# Nanobody mutations against a Bacillota virulence factor

Target, a virulence factor from Bacillota: MDSLESKKALNFDLNDSLLKKYYPSKNYKKGWSDLKKYFINNGFKHRQYSGYVSLYPISMAEVVQIIKKLSSNYTWLKYCVKEFDVTIVSDEYSMKSYIQPVDVFD

Starting nanobody, numbered sequentially along the chain: QWQLVESGGGLVQAGGSLRLSCTASGFISRIRRAGWYRQTAGNEREWVAFITSSGSTTYADSVKGRFTISRDNAKNTVYLQMNSLKPEDTAVYYCAANTRSSPPFSWGQGTPVTVSS

All structures were computed, so every effect on binding is a prediction rather than a measurement.

## P103F

P103F, in the binder's CDR3, was expected to reduce affinity. The proline had rested against E62, Q65 and I66 on a target helix, whereas the phenylalanine candidate could not be placed reliably on the target. A compact ring that restrains the loop may have suited this surface better than a bulky aromatic one. The starting design remained the parent sequence.

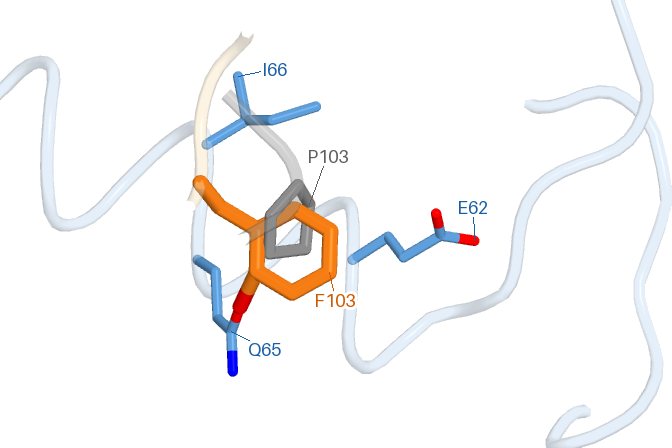
P103F beside target E62, Q65 and I66, with the old side chain gray, the new one orange and target residues blue. Here and below, any dashes link polar atoms that lie close in one sampled model; the discussion ignores those that don't recur across predictions.

## R33H/P103F

Combining R33H in CDR1 with P103F also lowered predicted affinity. Binder R33 had formed salt bridges with target E5 and E62, leaned on Y56 and hydrogen-bonded to the backbone of P57. No dependable complex emerged to show what histidine did instead. Because P103F was already unfavorable alone, the pair said little about R33H, and the candidate was dropped.

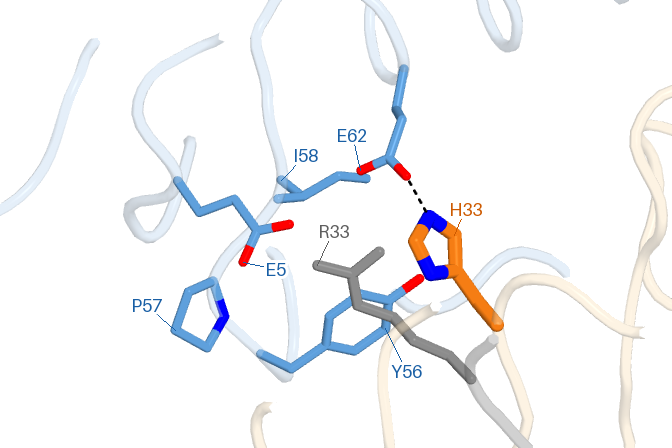
R33H with target E5, Y56, P57, I58 and E62.

## P103K

The P103K candidate was expected to bind less tightly and was not kept. Lysine could in principle have paired with target E62, but the modelled binding arrangement was too uncertain to support that. With both an aromatic and a charged replacement unfavorable, the likelier problem was the loss of proline's shape or rigidity against the target helix.

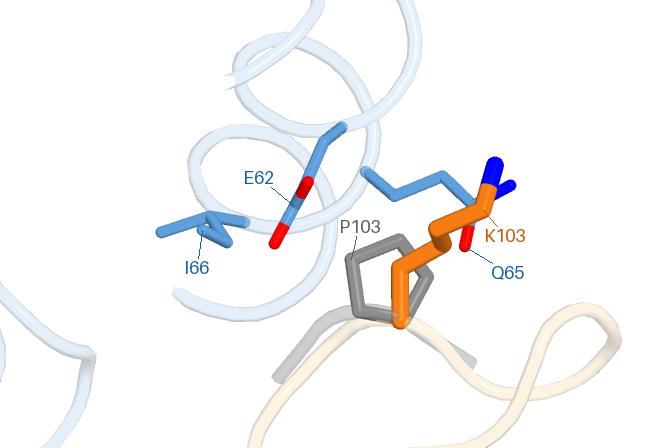
P103K with target E62, Q65 and I66.

## N98L

A large reduction in affinity was predicted for N98L in CDR3. Binder N98 had only grazed target E62, and the leucine candidate had no trustworthy placement, so direct contacts did not explain the size of the effect. The small polar side chain may have helped to shape the loop. The parent sequence kept N98.

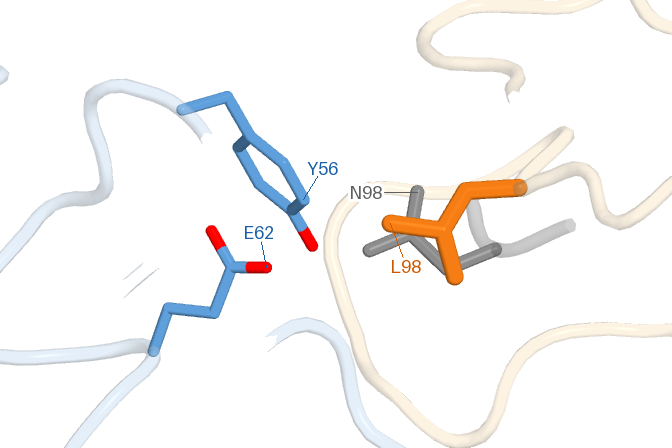
N98L near target Y56 and E62.

## R33H/T58E

R33H/T58E was expected to enhance affinity. In CDR2, T58 had made no lasting contact, while the longer, negatively charged E58 formed a salt bridge with target K7. In CDR1, H33 gave up arginine's salt bridges to target E5 and E62 but retained the contact with Y56 and the hydrogen bond to the P57 backbone.

The new charge pair was a plausible source of the gain, although neither mutation was tested alone. Both were carried forward in the new parent sequence.

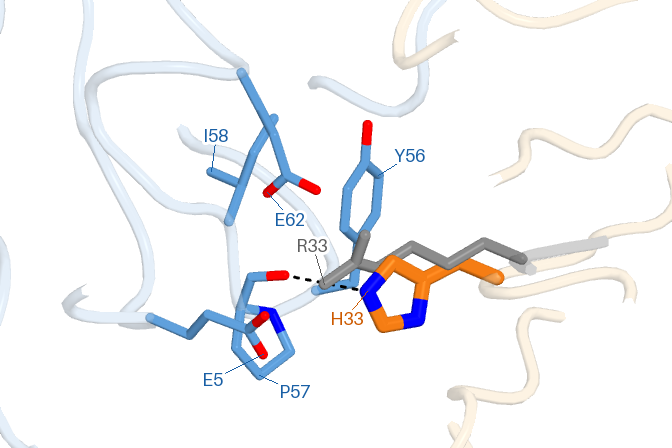
R33H among target E5, Y56, P57, I58 and E62.

## R32Y/H33T

The CDR1 pair R32Y/H33T left predicted affinity essentially unchanged. Binder R32 had formed salt bridges with target E5 and E62, whereas tyrosine simply lay against E62. Binder T33 still touched target Y56 but lacked histidine's hydrogen bond to the P57 backbone. These polar contacts therefore seemed replaceable, though the mutations could have offset each other. Neither was adopted.

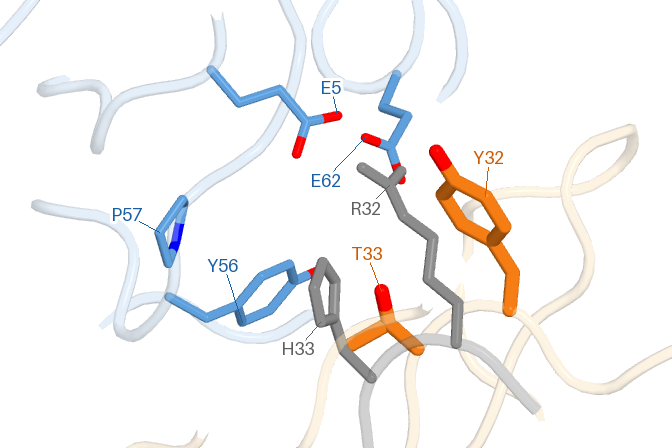
R32Y/H33T with target E5, Y56, P57 and E62.

## R100S

Little change in affinity was expected from R100S in CDR3. Serine lost the arginine's salt bridge to target E5 and found no stable partner of its own. The hydrogen bond from binder Y37 to the backbone of target I40 also disappeared. Exposed salt bridges often contribute little because water competes for both charges, which may have applied here. The parent sequence retained R100.

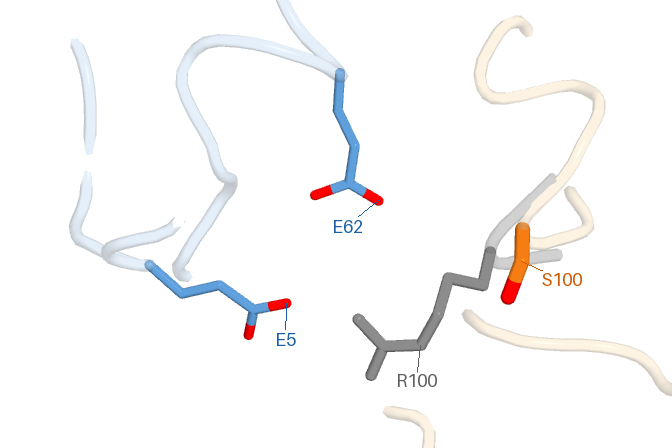
R100S near target E5 and E62.

## F105P

F105P, in CDR3, was expected to reduce affinity sharply. The phenylalanine had sat against target N42, G43 and Y56, while its backbone hydrogen-bonded to N42. The proline candidate yielded no reliable complex and was discarded. Proline removes the aromatic ring, lacks a backbone NH and restricts the chain, and any of these could have disturbed the site.

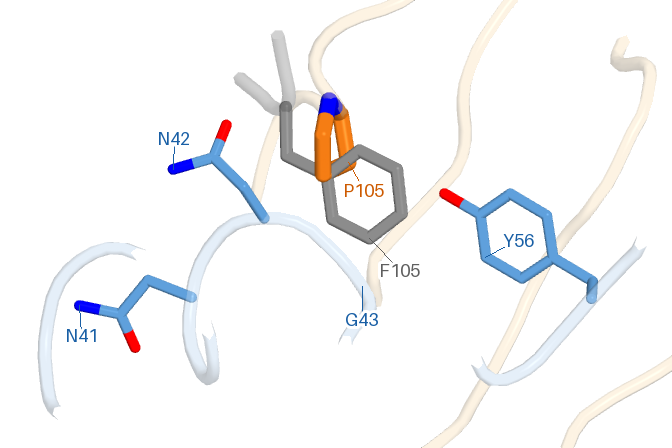
F105P with target N41, N42, G43 and Y56.

## F105W

Predicted affinity also fell with F105W, though less severely. Tryptophan preserved aromatic character, but the candidate's position on the target was uncertain. Its larger ring system may have fitted poorly where phenylalanine had met target N42, G43 and Y56. F105 stayed in the parent sequence.

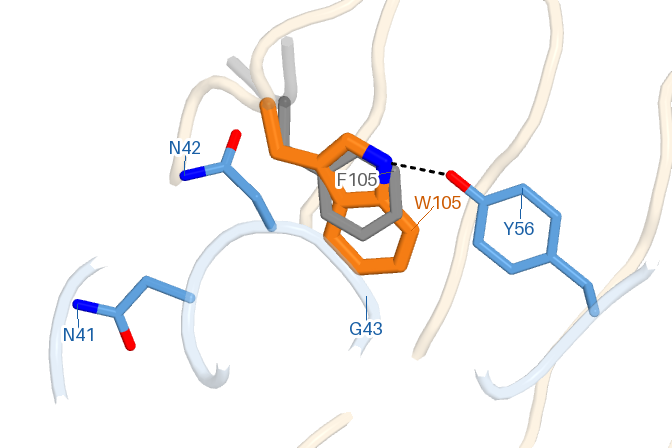
F105W beside target N41, N42, G43 and Y56.

## S101R/P103F

Together, the CDR3 mutations S101R/P103F were expected to reduce affinity. Binder S101 had brushed target Q65, and arginine made no persistent contact in its place. Binder F103 reached target E62 and Q65 but lost proline's contact with I66. This agreed with the apparent preference for proline, although the share due to S101R could not be separated. The pair was set aside.

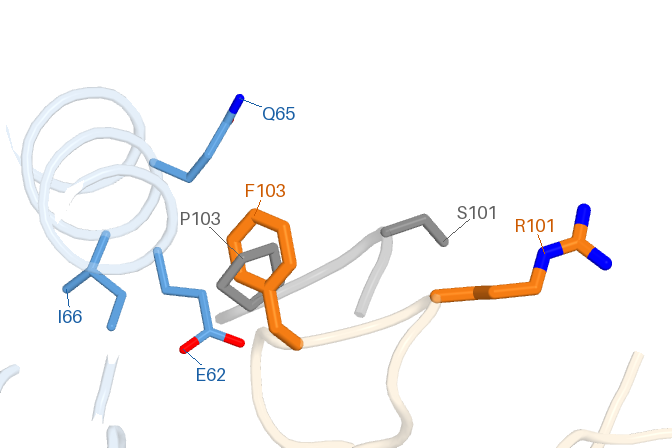
S101R/P103F with target E62, Q65 and I66.

## F105K

F105K brought a steep drop in predicted affinity and was not retained. No credible bound arrangement was found for it. A flexible, charged side chain was probably a poor substitute for the flat, nonpolar ring that had covered target N42, G43 and Y56, since shielding a charge from water is costly without a partner.

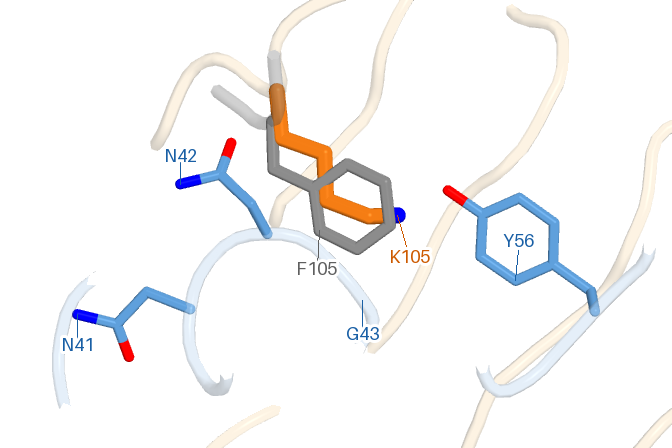
F105K near target N41, N42, G43 and Y56.

## T52Q

T52Q, in CDR2, was expected to enhance affinity. Threonine had only skimmed target Y56 and P57. Glutamine settled against both and hydrogen-bonded to the backbone of target L55, suggesting that its extra length brought an amide within reach of the target loop. The hydrogen bond from binder Y37 to the target I40 backbone was lost, apparently at an affordable cost. T52Q joined the parent sequence.

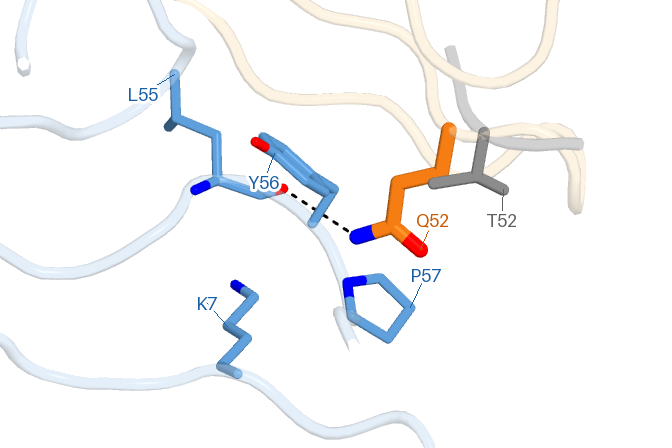
T52Q with target K7, L55, Y56 and P57.

## P104L

Predicted affinity rose with P104L in CDR3. Leucine touched the same target residues as proline, I66 and K69, but its larger hydrophobic side chain may have covered the isoleucine and the lysine's aliphatic stem more fully.

Elsewhere, binder N98 gained a hydrogen bond to target Y56, binder Q52 lost contact with target P57, and binder R100 lost its salt bridge to target E5. Some of the benefit could therefore have come from a rearranged loop. This candidate became the parent sequence.

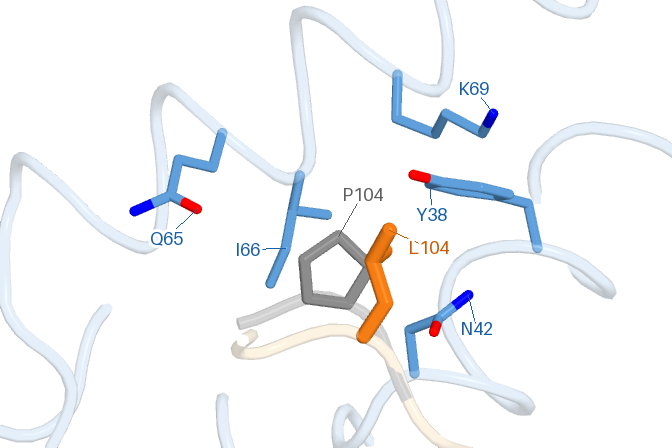
P104L among target Y38, N42, Q65, I66 and K69.

## Q52D

Q52D was expected to reduce affinity greatly. Glutamine's hydrogen bond to the target L55 backbone and its close contact with Y56 gave way to glancing contacts with Y56 and P57. Like the original threonine, aspartate was probably too short. It also placed a negative charge where an amide could donate a hydrogen bond, which may have added to the penalty. Q52 was kept.

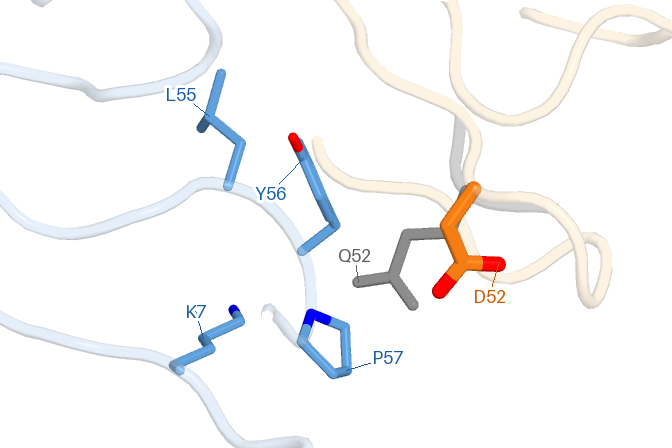
Q52D beside target K7, L55, Y56 and P57.

## E58S/F105Y

For E58S/F105Y, the predicted loss of affinity was large. In the parent sequence, E58 by now formed salt bridges with target K7 and K45, and serine exchanged these for a faint contact with L55. Target L55 also lost its contact with binder F50 and its backbone hydrogen bond with binder Q52.

Binder Y105 preserved phenylalanine's contacts with target N41, N42, G43 and Y56, including the backbone hydrogen bond. The contacts thus pointed toward E58S, but a cost from the tyrosine hydroxyl could not be excluded. Neither mutation was carried forward.

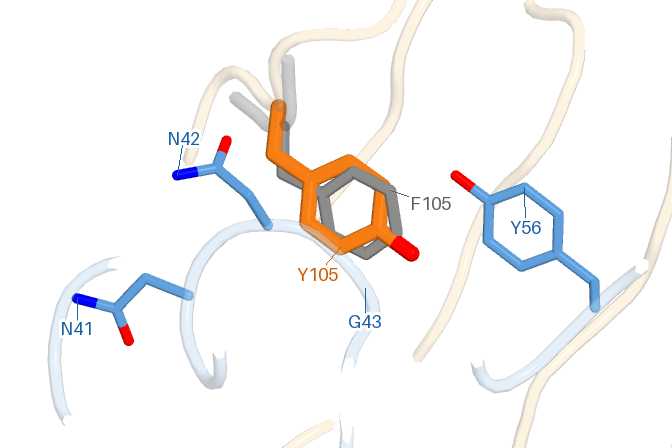
F105Y with target N41, N42, G43 and Y56.

## F105L

F105L was expected to reduce affinity substantially. Leucine still met target N42 and Y56, but the contacts with N41 and G43 and the backbone hydrogen bond to N42 were gone. Binder Q52 regained contact with target P57 while losing its hydrogen bond to L55. Binder N98 lost its hydrogen bond to target Y56, and binder P103 parted from target Q65. Hydrophobicity alone seemed insufficient, and the phenyl ring may have helped to seat the wider interface. The parent sequence was unchanged.

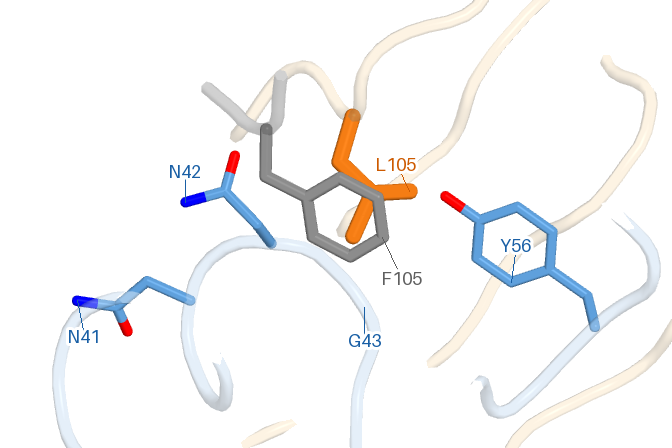
F105L beside target N41, N42, G43 and Y56.

## R33H/T52Q/T58E/P104L

The best design overall carried R33H/T52Q/T58E/P104L. It was expected to have far higher affinity than the starting nanobody, and its interface was modelled with confidence.

Final sequence: QWQLVESGGGLVQAGGSLRLSCTASGFISRIRHAGWYRQTAGNEREWVAFIQSSGSTEYADSVKGRFTISRDNAKNTVYLQMNSLKPEDTAVYYCAANTRSSPLFSWGQGTPVTVSS

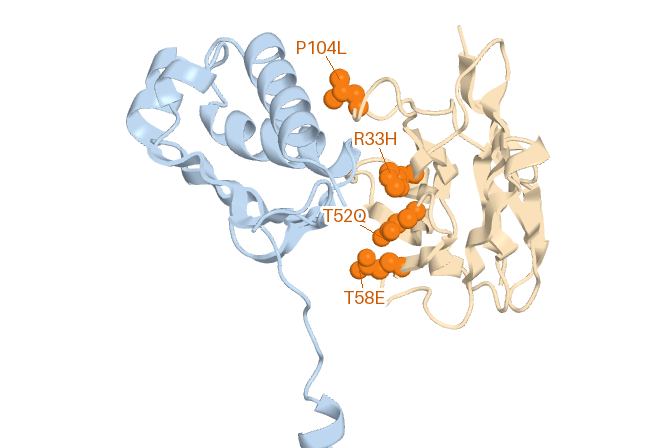
The whole final complex, with the target pale blue, the binder pale orange and side chains that differ from the start shown as orange spheres.

The predictions favored a closely fitted CDR3, with phenylalanine at binder position 105 against target N41, N42, G43 and Y56. Along the target helix bearing I66, they preferred proline at 103 and leucine at 104, while the polar N98 hydrogen-bonded to target Y56. In CDR2 they favored a long, neutral amide at 52 to reach the target L55 backbone. Glutamate at 58, facing target K7 and K45, also appeared useful, though that evidence came only from paired mutations. Binder E44, W47, F50 and W107 completed the interface but were never varied.

Binder positions 32, 33 and 100 looked more permissive, and salt bridges to target E5 appeared dispensable. The predictions argued against proline, lysine, leucine or tryptophan at 105, phenylalanine or lysine at 103, leucine at 98, aspartate at 52, and the E58S/F105Y combination.